The target was a putative acetyltransferase from Betaproteobacteria.

Target sequence: MNNQLTGASRTFVVVDEENRVLAFYAMAAGAVSQQWATSSVRRNMPDPVPVMVLGRLAVDRRTQGLKLGAAMLQDAVSRAIAVSQNTGVRALLVHALHEHAKQFYEHYGFQESPQHPMTLMLRLNTVKA

Starting minibinder sequence: QNLSESELEKILKKNGLKLYPLFKMDKDEFIEFIKKFAENIKKSKKDDFDFDEKSLKEVIKLLEEDYKEQKKKFKQ

Predicted starting complex, target first:
């Protein structure tokens, strides 16, 4: 995790009926330098640019057929959009640990930082509540 | 918009799964959750989570810190 986190984390866990953990993700408020932001994210924004950071998205691989990872990413994006409706939060930022994860995020519209290719962001301020 | 089921909610219901925000657990529920989490990691197979047992302490520490901070906020 890079040093863009500036607030307390909110963690959501997915469990089965036996309370086994099958997946989780965490989100926190953070900031990204103008230099690291994509042009669309930094445009008309302060430096650093306020963001939400998807800290970790982990899924038990035994549940792969359920598409739980995609649904959890969608849930995280929806929560980030809700935050952005009345705040200066511009984007949802994630750090991909490896190329497969990067491709997963890119498939869902995340774009790499010009300065750090494994850091990706999705602009949030295009949807009205 | 929030009145309809999300894709995540549909998947959870279909498969008998639940989503738990940590701040809603009482202390006993959180202790049991951490115990079950540690057990699940130890029993995991090749297709396990993206982390191994050597990182388990870091994940547990993160979850414990998040729980404490969220409880202060909501417990008032």
């Amino acid at each position: 995790m890079n040093n863009q986190l500036t607030g307390a984390s909110r963690t959501f866990v997915v469990v089965d009926e036996e309370n086994r953990v099958l997946a989780f993700y965490a989100m926190a408020a953070g900031a990204v330098s103008q230099q690291w932001a994509t042009s669309s994210v930094r445009r008309n924004m302060p430096d650093p640019v306020p963001v939400m950071v998807l800290g970790r998205l982990a899924v038990d691989r035994r549940t792969q057929g359920l598409k739980l990872g995609a649904a959890m990413l969608q849930d995280a994006v929806s929560r980030a959009i809700a935050v952005s409706q009345n705040t200066g939060v511009r984007a949802l930022l994630v750090h991909a640990l490896h190329e497969h994860a990067k491709q997963f995020y890119e498939h869902y519209g995340f774009q790499e930082s010009p300065q750090h290719p494994m850091t990706l962001m999705l602009r949030l301020n295009t949807v009205k509540a | 918009q929030n009145l309809s089921e999300s894709e995540l909610e549909k998947i959870l219901k279909k498969n008998g799964l639940k989503l738990y925000p940590l701040f809603k657990m009482d202390k006993d529920e959180f202790i049991e959750f951490i115990k079950k989490f540690a057990e699940n990691i130890k029993k995991s197979k090749k297709d396990d989570f993206d982390f191994d047992e050597k990182s388990l302490k870091e994940v547990i520490k993160l979850l414990e810190e998040d729980y404490k901070e969220q409880k202060k906020k909501f417990k008032q």

Every structure and effect reported here came from a computer prediction, and none was measured.

## Candidate 1

Introduced into the starting binder, the first baseline, Tyr20Ile produced a predicted gain in binding. Both residues paired the binder's strand with target Val13 through backbone hydrogen bonding, but isoleucine also packed against target Val15. Its branched, nonpolar side chain probably suited both the strand and the neighbouring valines. This became the baseline.

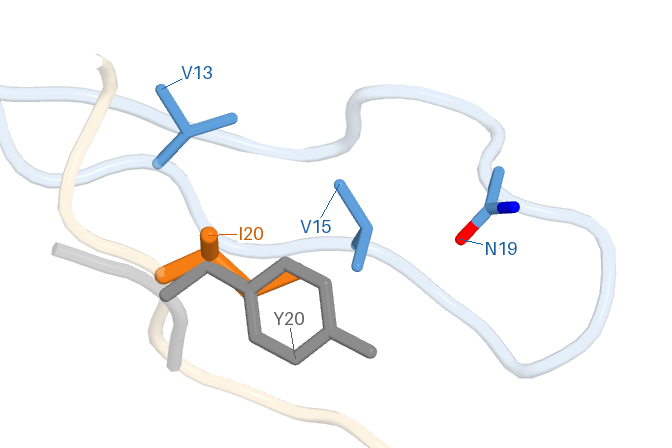
Binder swap Tyr20Ile, with the old side chain in gray, the new one in orange, and target Val13, Val15 and Asn19 in blue. Each close-up shows one of several predicted models, with close polar atoms joined by dashes; some don't hold up in repeat predictions, and the text doesn't count them.

## Candidate 2

Leu22Pro + Phe49Val on the binder sent predicted binding far below the baseline. Leu22 had hydrogen-bonded to the backbone of target Thr11, and Phe49 had rested on target Ala58. The new binder could not be placed reliably. Proline lacks a backbone NH and valine is much smaller than phenylalanine, so either swap could have been responsible. Both were dropped.

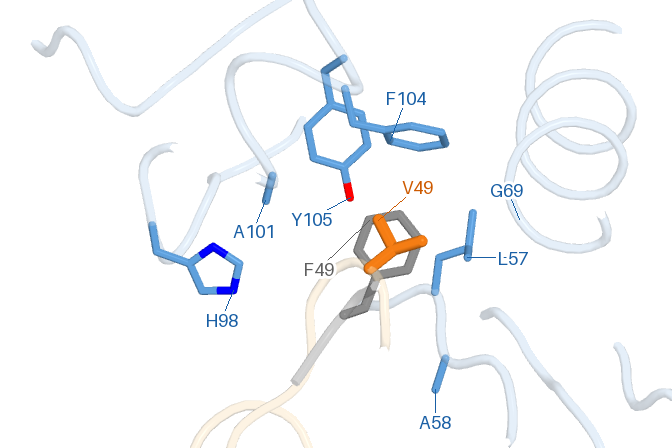
Phe49Val with target residues including Leu57, Ala58 and Phe104.

## Candidate 3

Once Ile20Phe was made, the modelled interaction was undermined. No dependable pose showed what became of the contacts with target Val13 and Val15. Together with the original tyrosine, this suggested that aromatic rings suited the position less well than isoleucine, which stayed.

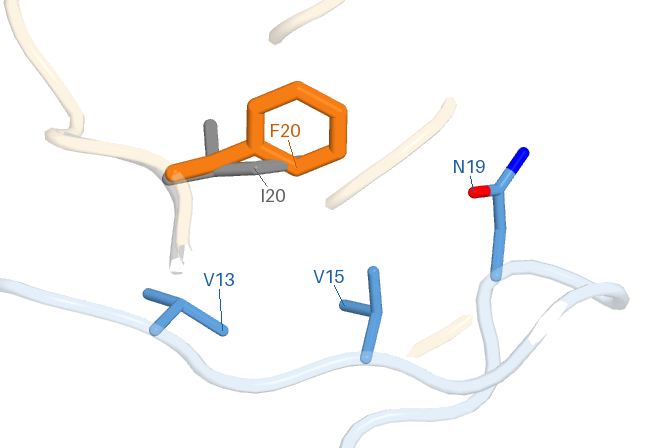
Ile20Phe beside target Val13, Val15 and Asn19.

## Candidate 4

With Lys46Glu, the target was expected to be held about as tightly. Neither loop residue made a lasting target contact, which may explain why reversing the charge mattered little. Binder Asp50 gained packing against target Val59 and Arg61, but the baseline stood.

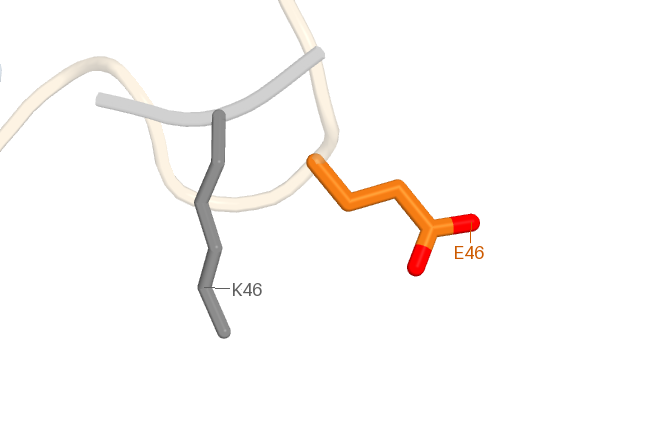
Lys46Glu, with the old binder overlaid on the new pose and no target residue close enough to draw.

## Candidate 5

Introduced into the baseline, Gln70Tyr produced no net change in predicted binding. Glutamine had only grazed target Ala8, Ser9 and Arg10, and tyrosine found no consistent partner, so there was apparently little to lose. The swap was not kept.

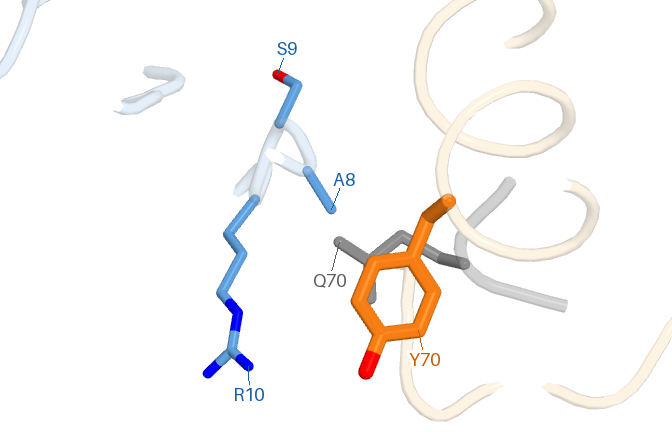
Gln70Tyr near target Ala8, Ser9 and Arg10.

## Candidate 6

Asp47Glu + Glu69Gln on the binder left computed binding flat. Either acid at position 47 merely brushed target Arg61, while position 69 lay against target Ala8 with or without its charge. Neither swap was carried forward.

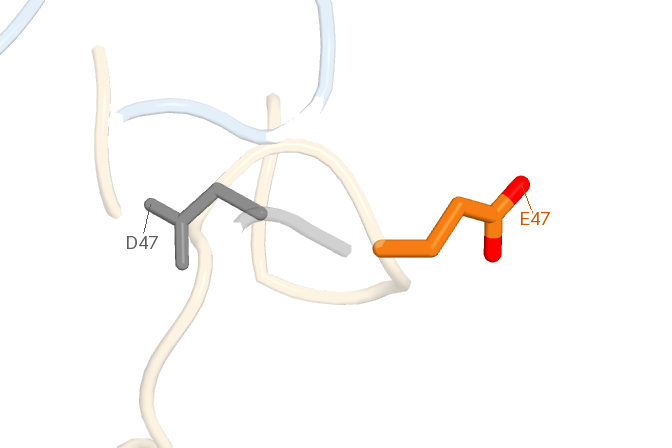
Asp47Glu, with the old binder laid over the new pose and no target residue in drawing range.

## Candidate 7

Once Leu8His was made, the predicted interaction weakened. Leucine, on the binder's first helix, had packed against Ala71 and Asp75 on a target helix. The new pose was uncertain, but a polar ring was plausibly a poor substitute for that nonpolar packing. Leu8 remained.

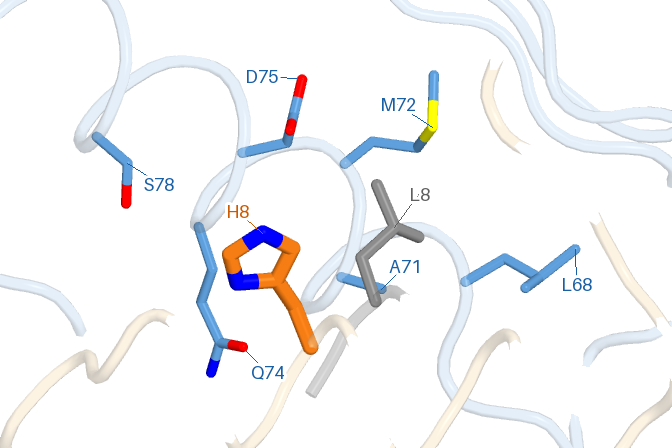
Leu8His with target residues including Ala71, Met72 and Asp75.

## Candidate 8

Had Leu8Asp + Phe74Tyr been adopted, the predicted hold on the target would have been far weaker. No trustworthy pose emerged. Leu8 had sat against target Ala71 and Asp75, whereas Phe74 had scarcely reached target Arg10. An acid beside target Asp75 seemed the likelier culprit, although the swaps were not separated.

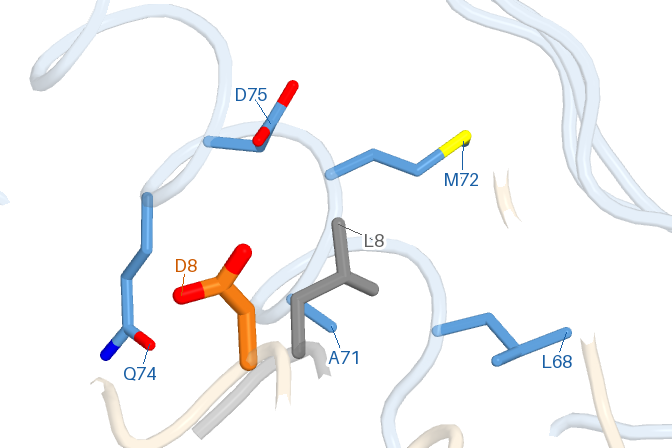
Leu8Asp with target residues including Ala71, Gln74 and Asp75.

## Candidate 9

Placed in the baseline, Asp66Asn made no net difference to modelled binding. Aspartate, on the binder's third helix, had touched target Ser9 and hydrogen-bonded to the backbone of target Thr11. Asparagine still bonded to that threonine, suggesting that a neutral polar group sufficed here. Asp66 was retained.

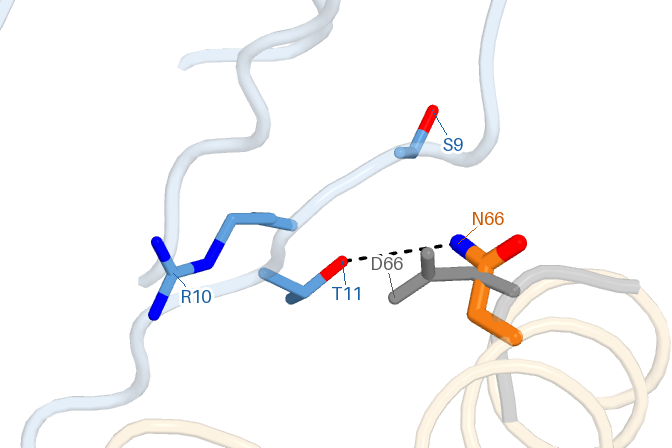
Asp66Asn beside target Ser9, Arg10 and Thr11.

## Candidate 10

Phe51Leu on the binder kept predicted binding level with the baseline. The ring had reached from a loop to target Phe24, Arg56 and Ala58, while leucine only skimmed Ala58. The contacts did not explain why this loss cost so little. Phe51 stayed.

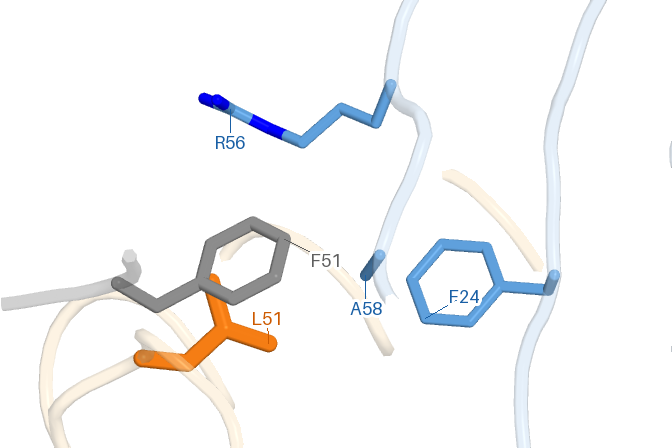
Phe51Leu near target Phe24, Arg56 and Ala58.

## Candidate 11

Once Leu12Tyr + Phe51Ile were made, the computed interaction was severely undermined. Leu12 had leaned on target Val14, and Phe51 on target Phe24, Arg56 and Ala58; the new arrangement was unresolved. Since position 51 had tolerated leucine, crowding by tyrosine was a reasonable suspicion, but isoleucine's different branching could also have hurt. Both were discarded.

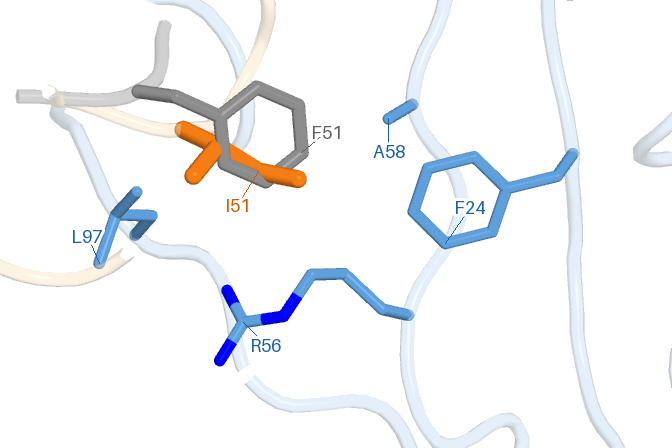
Phe51Ile near target Phe24, Arg56, Ala58 and Leu97.

## Candidate 12

With Phe37Met, the target was predicted to be held more tightly. This position on the binder's second helix shifted its packing from target Phe24 to Val21, and binder Phe51 gained contact with target Val59. Flexible methionine may have settled more easily than the rigid ring. The candidate became the baseline.

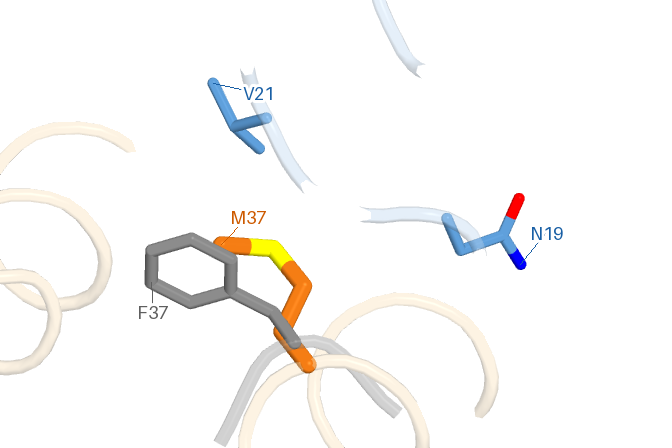
Phe37Met near target Asn19 and Val21, with the old binder overlaid on the new pose.

## Candidate 13

Introduced into the baseline, Phe23Asp + Phe74Ser produced a loss in predicted binding. Position 23 traded packing against target Arg10 and Phe12 for a salt bridge to that arginine. Position 74 had no stable contact either way, and binder Leu8 gained one with target Met72. The charge pair probably failed to replace the ring's broad surface, though neither swap was tested alone. Both were rejected.

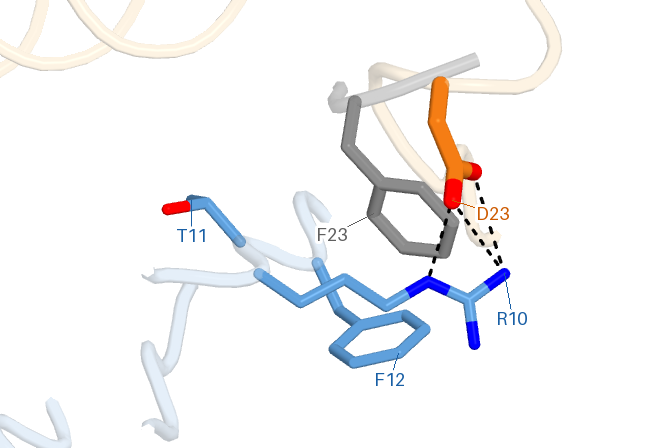
Phe23Asp beside target Arg10, Thr11 and Phe12.

## Candidate 14

Gln70His on the binder left expected binding about the same. In this baseline, glutamine hydrogen-bonded to target Ser9 and Thr11 and lay against target Arg10. Histidine maintained none of these contacts, so they did not account for the flat result. Gln70 was kept.

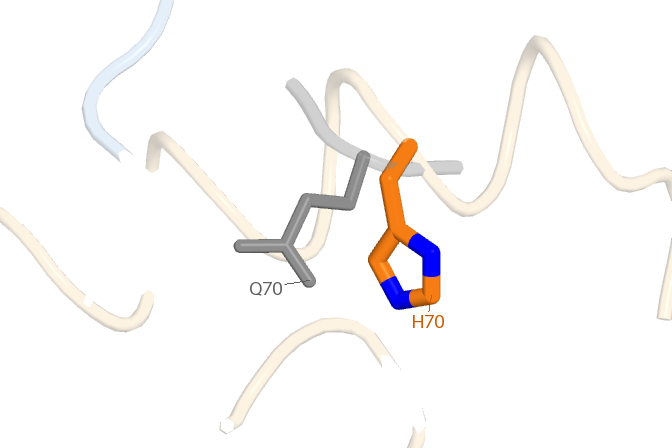
Gln70His, with the old binder superimposed on the new pose and no target residue near enough to show.

## Candidate 15

Once Asn15Gln was made, the modelled interaction was preserved. Both amides packed against target Leu66, so the extra length apparently added little. Binder Leu8 again picked up target Met72, but the baseline was unchanged.

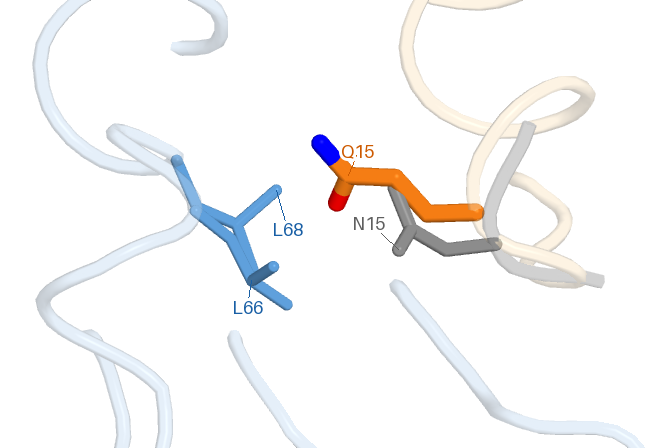
Asn15Gln beside target Leu66 and Leu68.

## Candidate 16

With Met37Gln + Asp52Ser, the computed grip on the target tightened. Glutamine kept methionine's packing against target Val21, and its amide added hydrogen bonds to the backbone of target Asn19 and Val21. Position 52 made only glancing contacts before and after.

Elsewhere, binder Lys36, Phe51 and Leu63 gained contacts with target Glu18, His98 and Val13, respectively, while binder Phe33 lost target Val15. Glutamine's bonds offered a plausible explanation, but the gain belonged to the pair, and both entered the baseline.

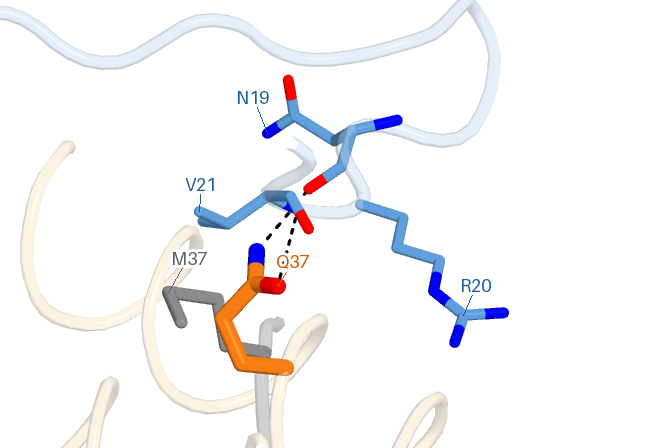
Met37Gln beside target Asn19, Arg20 and Val21.

## Candidate 17

Added to the baseline, Ile20Phe + Asp66Glu lowered predicted binding. Phenylalanine preserved the strand pairing and touched target Val13 and Val15. The longer glutamate still bonded to target Thr11 but lost aspartate's salt bridge to target Arg56. Other contacts shifted both ways, with binder Leu19 gaining target Val14 and binder Phe23 losing target Phe12. Ile20Phe had already fared worse alone, so glutamate's share was unclear. Neither was kept.

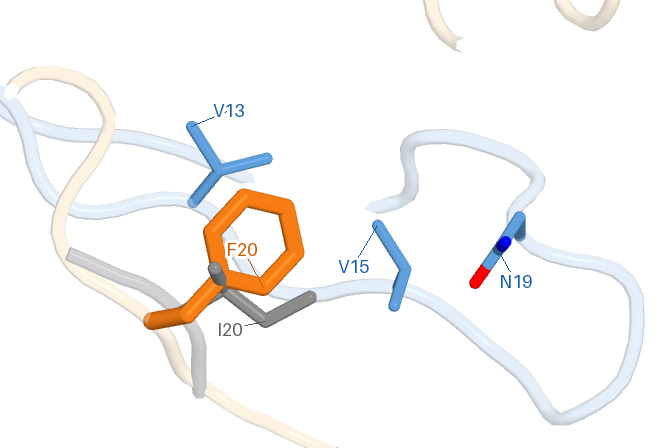
Ile20Phe with target Val13, Val15 and Asn19.

## Candidate 18

Glu53Ala + Leu62Ile on the binder raised predicted binding above the baseline. Leucine had hardly reached target Arg56, whereas isoleucine packed against both it and target Phe24. Alanine lightly touched target Ala58, where glutamate had lacked a regular partner. Binder Asp50 gained a hydrogen bond to target His100, and binder Phe33 and Ser52 met target Val15 and Arg56, respectively. Together the swaps may have seated the binder more closely on the target's strands, and both were carried forward.

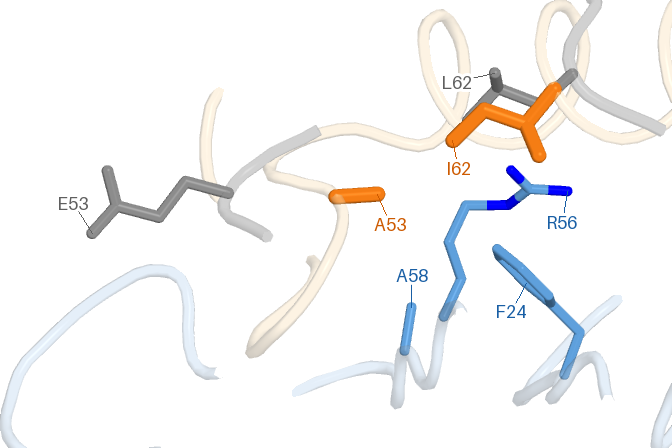
Glu53Ala + Leu62Ile near target Phe24, Arg56 and Ala58.

## Candidate 19

Once Asn40Ile + Asp48Tyr were made, the predicted interaction stayed much as it was. Position 40 still rested on target Arg20. Tyr48 lost the salt bridge to target Arg62 but kept the backbone hydrogen bond to target Arg61, which perhaps mattered more. The pair was not adopted.

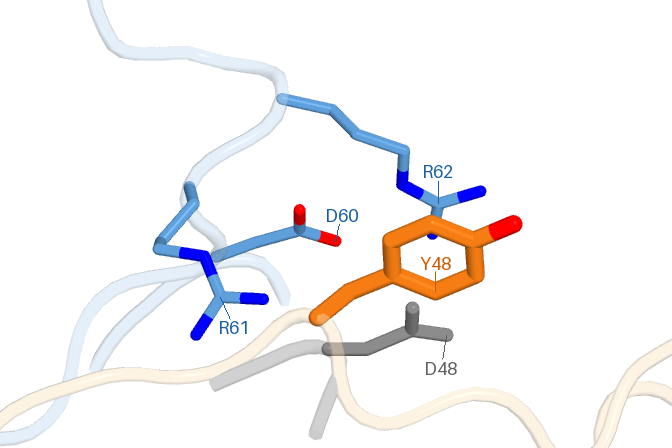
Asp48Tyr beside target Asp60, Arg61 and Arg62.

## The final design

Candidate 18 was the best overall, with predicted binding far better than at the start. Relative to the starting binder, it carried Tyr20Ile + Phe37Gln + Asp52Ser + Glu53Ala + Leu62Ile.

Final sequence: QNLSESELEKILKKNGLKLIPLFKMDKDEFIEFIKKQAENIKKSKKDDFDFSAKSLKEVIKILEEDYKEQKKKFKQ

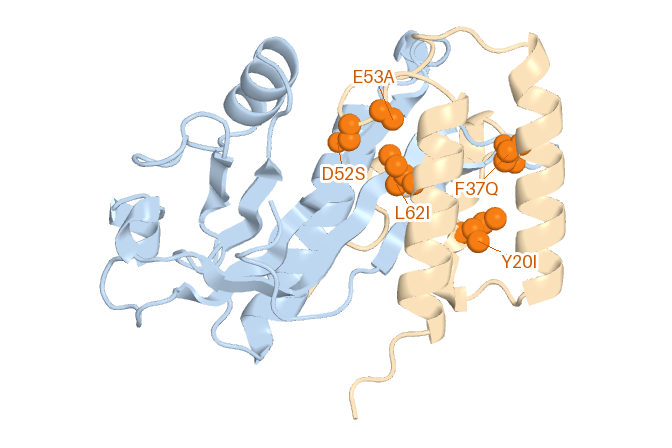
The final complex, with the target in pale blue, the binder in pale orange and the side chains changed from the start as orange spheres.

The predictions favored a binder whose backbone at positions 18, 20 and 22 paired with target Val15, Val13 and Thr11, with isoleucine preferred to an aromatic ring at 20. Nonpolar side chains surrounded this pairing: binder Leu8 against target Ala71 and Met72, Leu12 against target Val14, and Phe23 against target Arg10 and Phe12. In the binder's loop, Phe49 and Phe51 covered the region around target Val59.

They also favored glutamine at binder position 37, bonding to the target's backbone, together with serine at 52, and isoleucine at 62, against target Phe24 and Arg56, together with alanine at 53. Binder positions 15, 46 and 70 tolerated the swaps tried without benefit.

The predictions argued against histidine at binder position 8 and phenylalanine at 20. On the less certain evidence of paired swaps, they also discouraged acids at 8 or 23, proline at 22, tyrosine at 12, valine at 49 and isoleucine at 51.